Biochemist: The target is a PUL domain-containing protein from fabids: MQDYAVLLIEKKDQEDQSQVLSAALVIVEEEILEVDSEFHVLVAIGSLMLDGLVRKIALDLDVEDIAKAAKASKDAKIAEVGVDIELLTKQS

The starting nanobody, numbered sequentially along the chain, is: QVQLQESGGGLVQPGGSLRLSCAASGDVSNLLDMGWYRQSPGKQRELVATISRRGRTIHVYSVKGRFTISRENAKNAWYLQMNSLKPEDTGVYYCHAIDRELEHSWGQGTQVTVSS

In silico complex, binder last:
Amino acid sequence: MQDYAVLLIEKKDQEDQSQVLSAALVIVEEEILEVDSEFHVLVAIGSLMLDGLVRKIALDLDVEDIAKAAKASKDAKIAEVGVDIELLTKQS
Amino acid sequence: QVQLQESGGGLVQPGGSLRLSCAASGDVSNLLDMGWYRQSPGKQRELVATISRRGRTIHVYSVKGRFTISRENAKNAWYLQMNSLKPEDTGVYYCHAIDRELEHSWGQGTQVTVSS
Repeated sequence: MQDYAVLLIEKKDQEDQSQVLSAALVIVEEEILEVDSEFHVLVAIGSLMLDGLVRKIALDLDVEDIAKAAKASKDAKIAEVGVDIELLTKQS
Repeated sequence: QVQLQESGGGLVQPGGSLRLSCAASGDVSNLLDMGWYRQSPGKQRELVATISRRGRTIHVYSVKGRFTISRENAKNAWYLQMNSLKPEDTGVYYCHAIDRELEHSWGQGTQVTVSS
């Protein structure tokens, strides 16, 4: 199993933030992740979205769907980060 | 490592259609996401459309209803059908892929020119 949280951290310093964001969104949507891995990838998404330009790209890539799914999780920390991502989608 | 090759660009009149193709070779079993970006003169490269390994598509607002991304798994290829082309669609179109190691691959680009 790939440790996607570690891979995303390694990529943040080396690549365009929008490309790192798009990879993170694909991972959480397309891969079956263990709870801790899913949580850390979602945290990385939220961290990247603090940049307004990256946040606009996340909206184009339907991050609102990912936030909705995370909020519905039975895991409390995933649900909480889902709320945090949703709040970020509402900033201008 | 994945190598990408575009084809299908060209000169077309407004209202016309083109179909871009991207052929992938190398370690193609690792691809998670495939897509198209474009770069217009004087602007940054921008997303046009993506299709994921499981078939989910995303199209940006400026092309929704006019462009359709699709893929053909047996040929390790994906396509951008571009209808109702406008002069603002002019640019260099790049195919793009993301693999399971989070490596991005880019094609060389194919020119699309929409002019009367």

Structural biologist: All structures and binding outcomes here are computed predictions rather than measurements.

Biochemist: The first trial makes I58N in CDR2 and H104F in CDR3. What happens?

Structural biologist: The pair is predicted to be beneficial and becomes the parent sequence. The binder's His104 packs on the target's Gln19 and hydrogen-bonds to its backbone. Phe104 gives up that bond but spreads across the target's Glu15, Gln19 and Val20, plausibly burying more surface. Asn58 rests on the target's Leu61, as isoleucine does. Neither substitution can take the credit alone.

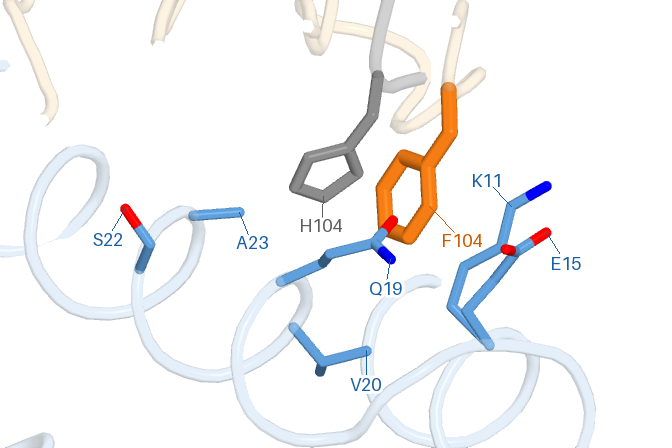
H104F beside target Glu15, Gln19 and Val20, with the old side chain gray, the new one orange and target residues blue. In every panel, a dashed line is a polar contact in that particular model; only those that persist from model to model count as bonds in the text.

Biochemist: What about V28I in CDR1 with S52T in CDR2?

Structural biologist: That ranks lower, so the parent sequence stays. Binder position 28 makes no lasting contact either way. Thr52 keeps serine's contact with the target's Val26 and its hydrogen bond to Glu30, adding packing on Glu30. These contacts don't explain the decline.

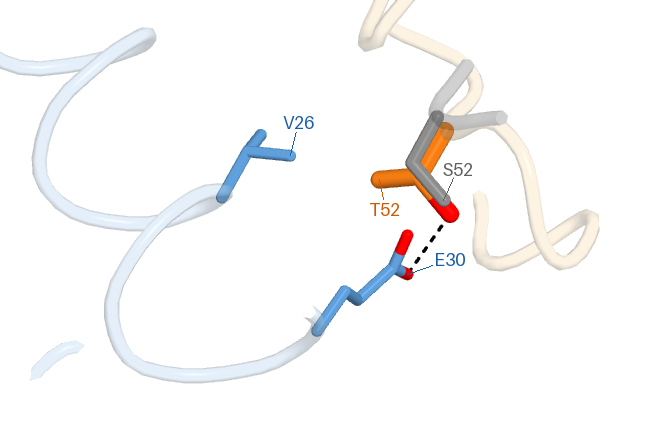
S52T with target Val26 and Glu30.

Biochemist: And I98P with R100K, both in CDR3?

Structural biologist: A predicted loss. The binder's Arg100 forms a salt bridge with the target's Glu31, whereas the shorter lysine only grazes target Gln2, Tyr4 and Leu7. Pro98 still meets the target's Ala23, but its ring may constrain the loop, and some CDR1 and CDR2 contacts disappear.

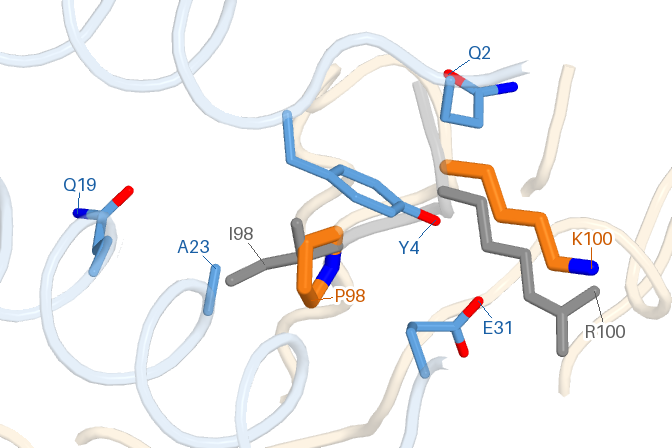
R100K and I98P with target Gln2, Tyr4, Ala23 and Glu31.

Biochemist: How do R54I and R56W fare in CDR2?

Structural biologist: They are predicted to be strongly deleterious, with no reliable binding mode. In the parent sequence, Arg54 hydrogen-bonds to the target's Glu30, and Arg56 forms salt bridges with its Glu29, Asp62 and Asp65. Hydrophobic replacements probably leave this acidic patch without charged partners.

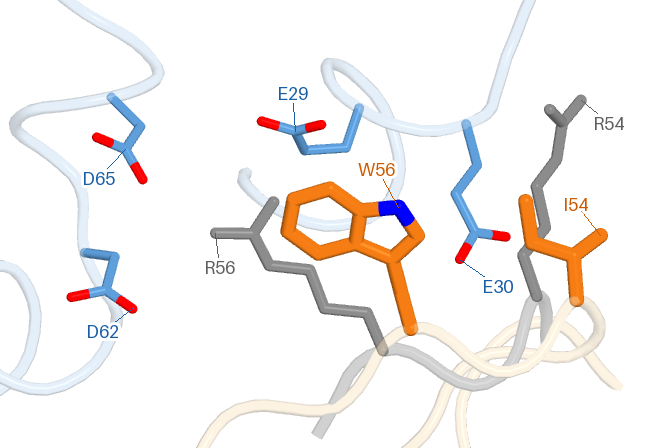
R56W and R54I with target Glu29, Glu30, Asp62 and Asp65.

Biochemist: Next is D33L in CDR1, together with S52T.

Structural biologist: This ranks higher, and both enter the parent sequence. The binder's Asp33 hydrogen-bonds to the target's Ser22 and lies against Val26. Leucine packs on both, likely suiting this partly nonpolar helix face better than a carboxylate. Thr52 again adds packing on target Glu30, and the binder's Asn58 gains a hydrogen bond to target Asp62. Since S52T also appears in a lower-ranked pair, D33L is the likelier contributor.

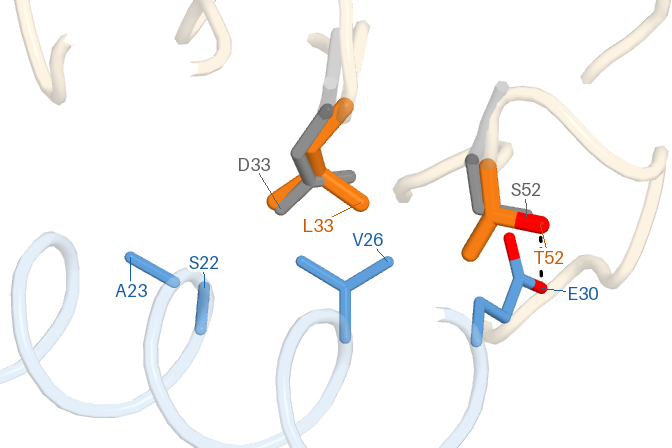
D33L and S52T with target Ser22, Val26 and Glu30.

Biochemist: What do N58V and R100M do?

Structural biologist: They are predicted to be harmful. The binder's Val58 keeps the packing on the target's Leu61 but cannot hydrogen-bond to Asp62. Met100 makes a backbone hydrogen bond to target Tyr4 but forfeits the salt bridge to Glu31. Either missing polar contact could be responsible.

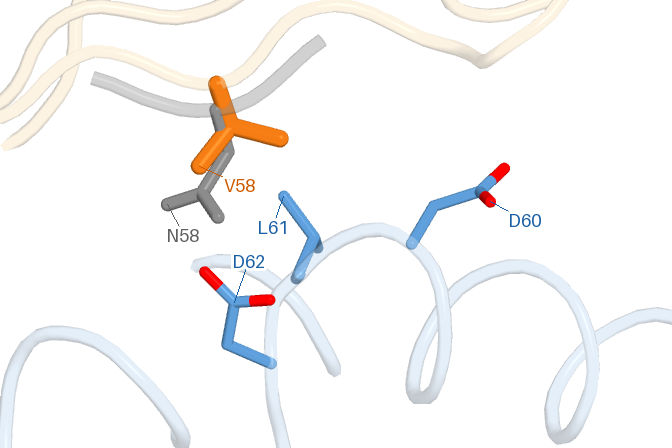
N58V with target Asp60, Leu61 and Asp62.

Biochemist: And R56K with F104R?

Structural biologist: A large predicted loss. The binder's Lys56 pairs with the target's Glu29 but no longer with Asp62 or Asp65. Arg104 hydrogen-bonds to target Gln19 and packs there, yet lacks phenylalanine's contact with Glu15. Both sites lose coverage, so this trial cannot separate their costs.

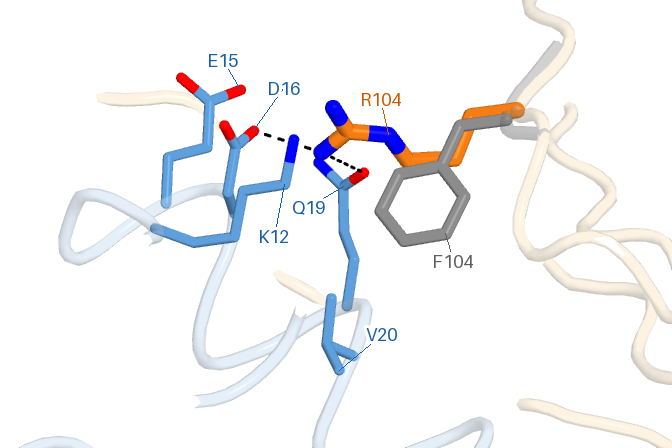
F104R with target Glu15, Gln19 and Val20.

Biochemist: The next trial combines R56L and H59Y in CDR2.

Structural biologist: It ranks far lower. The binder's Leu56 still packs on the target's Glu29, but the salt bridges are gone, as is the bond from binder Asn58 to target Asp62. Binder position 59 only brushes target Asp60 with either side chain, so the missing charge is the likelier cause.

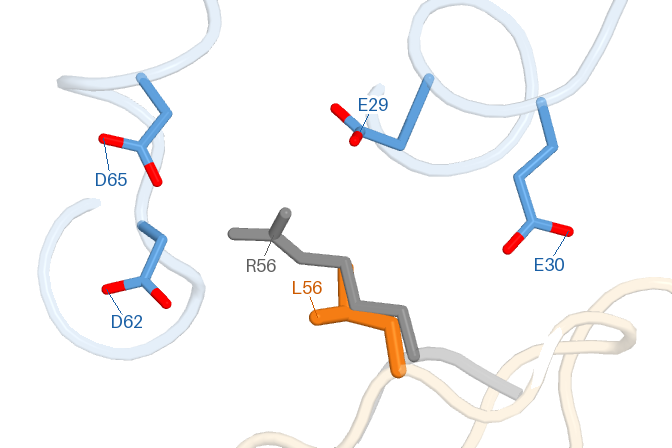
R56L with target Glu29, Asp62 and Asp65.

Biochemist: What about N58I with F104P?

Structural biologist: That is predicted to be very harmful. The binder's Ile58 retains the target's Leu61 but loses the hydrogen bond to Asp62. Pro104 touches target Glu15 without covering Gln19. Proline may also distort CDR3, since the binder's Leu102 loses its backbone hydrogen bond to target Lys11.

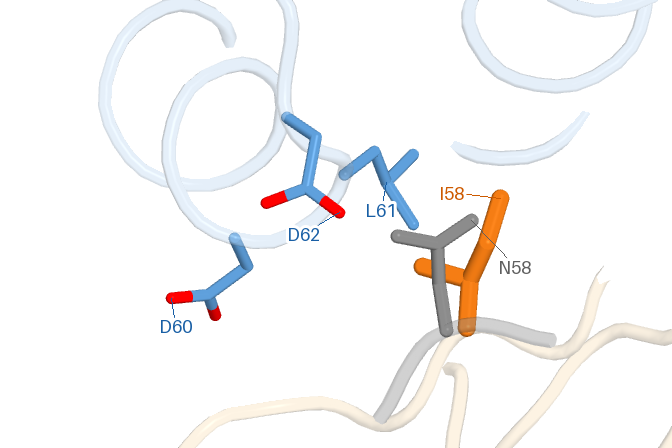
N58I with target Asp60, Leu61 and Asp62.

Biochemist: How do L102E and E103D fare at the tip of CDR3?

Structural biologist: They rank far lower, and the complex cannot be modelled with confidence. The binder's Leu102 nestles among the target's Tyr4, Leu7, Leu8, Lys11 and Ile27, a largely hydrophobic pocket where burying a carboxylate should be costly. Shortening the binder's Glu103 might also disturb its salt bridge to target Lys11.

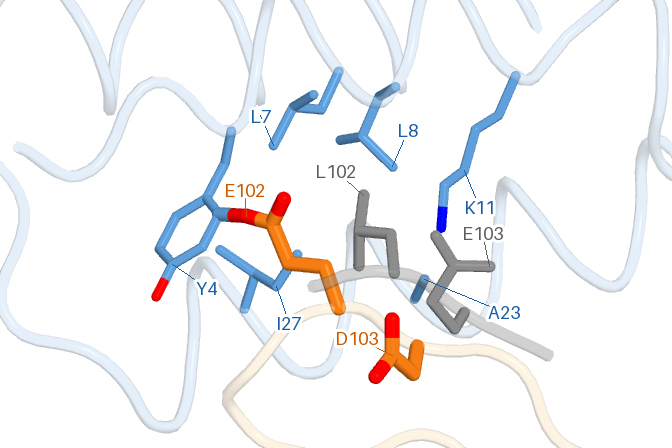
L102E and E103D with target Tyr4, Leu7, Leu8, Lys11 and Ile27.

Biochemist: And I98W with L102W?

Structural biologist: The predicted loss is large, again without a dependable pose. The binder's Ile98 sits against the target's small Ala23, and Leu102 occupies that pocket. Tryptophan preserves hydrophobicity but may be too bulky at one or both sites.

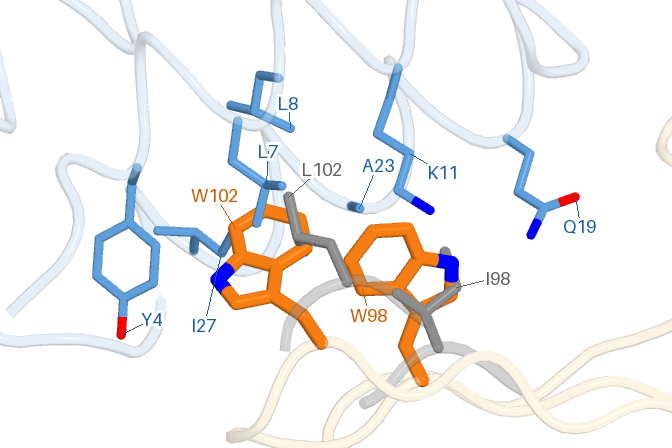
L102W and I98W with target Tyr4, Leu7, Leu8, Ala23 and Ile27.

Biochemist: What happens with H59Q and I98L?

Structural biologist: A predicted gain, and this becomes the parent sequence. The binder's Leu98 packs on the target's Ala23 as isoleucine does, and Gln59, like histidine, scarcely reaches target Asp60. The binder's Asn58 adds a hydrogen bond to that aspartate's backbone, while a few other contacts lapse. A subtle improvement in fit is possible, but the contacts give no clear explanation.

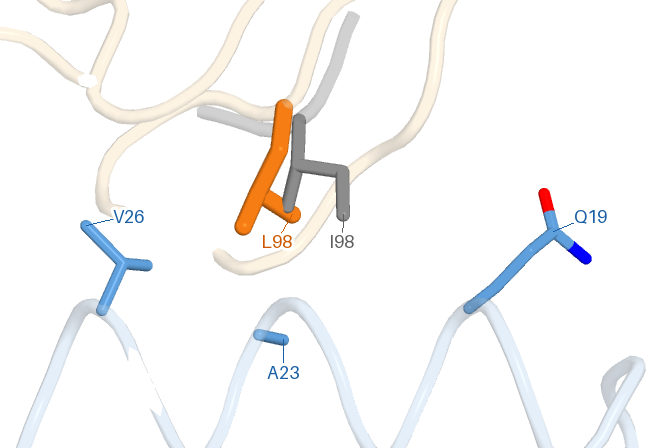
I98L with target Gln19, Ala23 and Val26.

Biochemist: Next come R100S and L102F.

Structural biologist: Together they are predicted to be deleterious. The binder's Phe102 keeps leucine's packing partners and adds packing on target Lys11 and Ala23, but loses the backbone hydrogen bond to Lys11. Ser100 abandons the salt bridge to target Glu31. Broader packing apparently doesn't compensate.

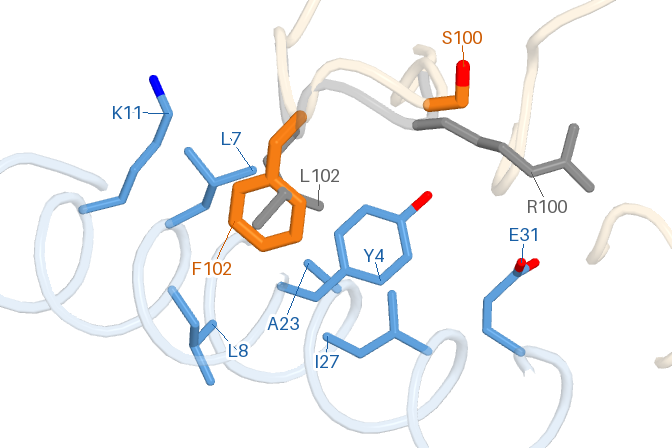
L102F and R100S with target Tyr4, Lys11, Ala23, Ile27 and Glu31.

Biochemist: What about R53K and R56H in CDR2?

Structural biologist: They rank lower. The binder's Lys53 loses arginine's salt bridge to the target's Glu31 and only skims Glu30. His56, shorter and mostly uncharged, offers a hydrogen bond to target Glu29 in place of the salt bridges. The binder's Asn58 also loses its bonds to target Asp60 and Asp62, so the acidic surface seems less well matched.

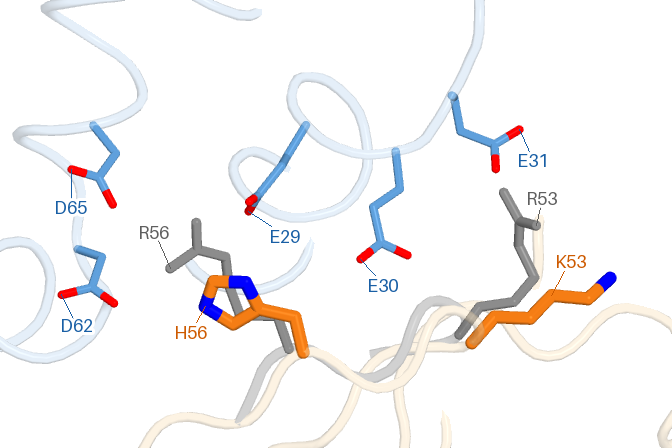
R56H and R53K with target Glu29, Glu30, Glu31, Asp62 and Asp65.

Biochemist: And T50V with R56K?

Structural biologist: That is predicted to be neutral, and the parent sequence stays. Binder position 50 hardly contacts the target's Leu61 either way. Lys56 here forms salt bridges with target Glu29 and Asp62, missing Asp65. Lysine can therefore serve, which suggests that F104R drives much of the earlier loss, although the parent sequences differ.

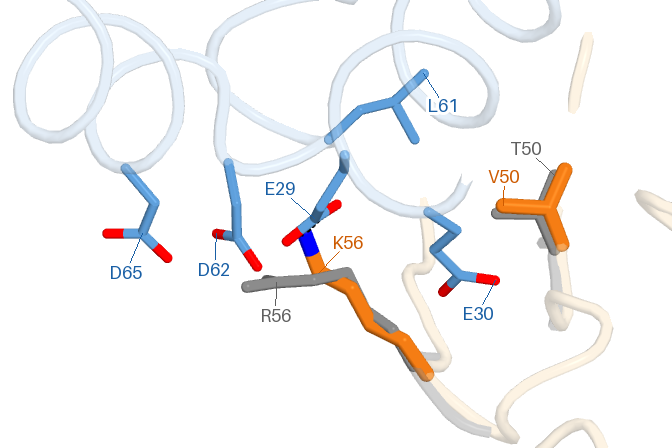
R56K and T50V with target Glu29, Leu61, Asp62 and Asp65.

Biochemist: How do R54K and E103R fare?

Structural biologist: They are predicted to be helpful and join the parent sequence. The binder's Lys54 still packs on the target's Glu30 but hydrogen-bonds to the backbone of Glu29 instead of Glu30. Target Glu30 gains a salt bridge from binder Arg53 and packing from Leu32, while losing its contacts with Thr52. Arg103 gives up the salt bridge to target Lys11 and finds no stable partner. The benefit may come from the rearrangement, or from added positive charge facing an acidic target.

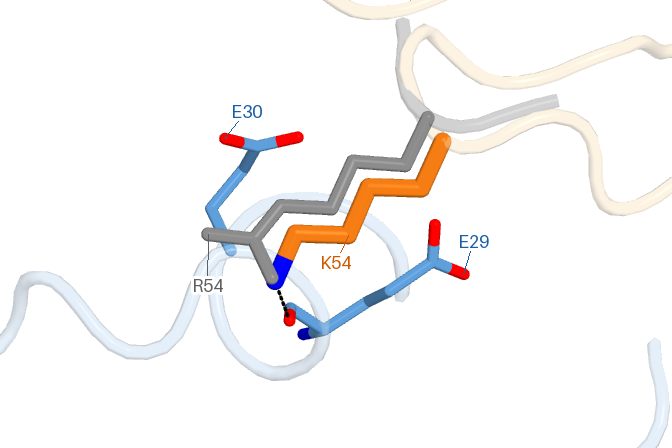
R54K with target Glu29 and Glu30.

Biochemist: What about M34E in CDR1 with R103E?

Structural biologist: A predicted loss. The binder's Glu103 restores the salt bridge to target Lys11, but binder Leu32 and Arg53 lose their new contacts. Binder position 34 has no persistent target contact. It usually points into a nanobody's core, so a charge there may unsettle CDR1.

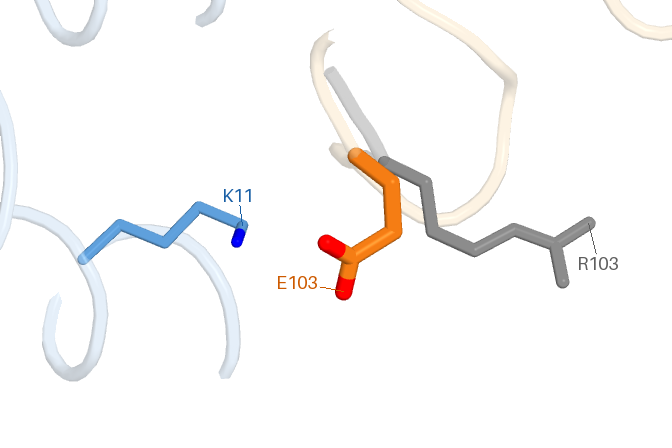
R103E with target Lys11.

Biochemist: And L31F with M34E, both in CDR1?

Structural biologist: That ranks lower. Neither binder position holds a contact before or after, though the binder's Arg100 loses a salt bridge it now makes with target Glu30. Any effect is presumably indirect. M34E is shared with the previous trial, making it a suspect without isolating it.

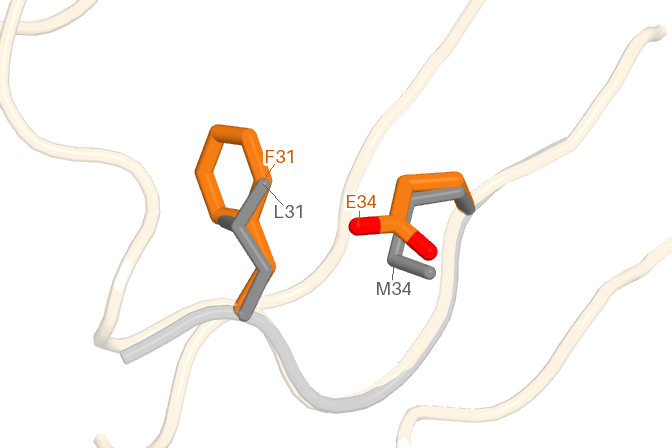
L31F and M34E, with no target residue close enough to be drawn.

Biochemist: Which design is best overall?

Structural biologist: The one carrying D33L, S52T, R54K, I58N, H59Q, I98L, E103R and H104F. It ranks far higher than the start and has a confidently predicted interface.

Its sequence is: QVQLQESGGGLVQPGGSLRLSCAASGDVSNLLLMGWYRQSPGKQRELVATITRKGRTNQVYSVKGRFTISRENAKNAWYLQMNSLKPEDTGVYYCHALDRELRFSWGQGTQVTVSS

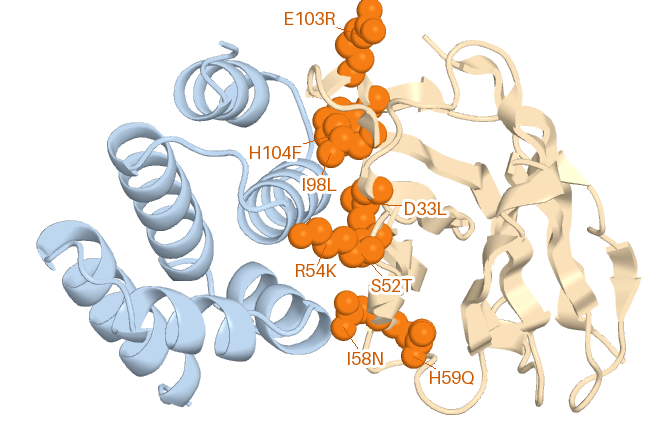
The whole final complex, with the target pale blue, the binder pale orange and side chains that differ from the start as orange spheres.

Biochemist: So what does this target want from a binder?

Structural biologist: The predictions favor moderately sized hydrophobic residues along its helices: binder Leu102 in the pocket around target Tyr4, Leu7, Leu8 and Ile27, Leu98 on Ala23, and Leu32 and Leu33 on Val26. An aromatic ring at binder position 104 suits target Glu15 and Gln19.

They also favor positive charge facing the target's Glu29, Glu30, Asp62 and Asp65, supplied by binder arginines at 53, 56 and 100 and lysine at 54. Lysine can be tolerated at 56. Binder position 58 seems best as asparagine, which packs on target Leu61 while hydrogen-bonding to Asp60 and Asp62. The salt bridge from binder position 103 appears dispensable.

With the caveat that every substitution comes paired with another, the predictions argue against uncharged residues at binder positions 56 and 100, acids at 34 and 102, and proline or tryptophan at CDR3's packing positions.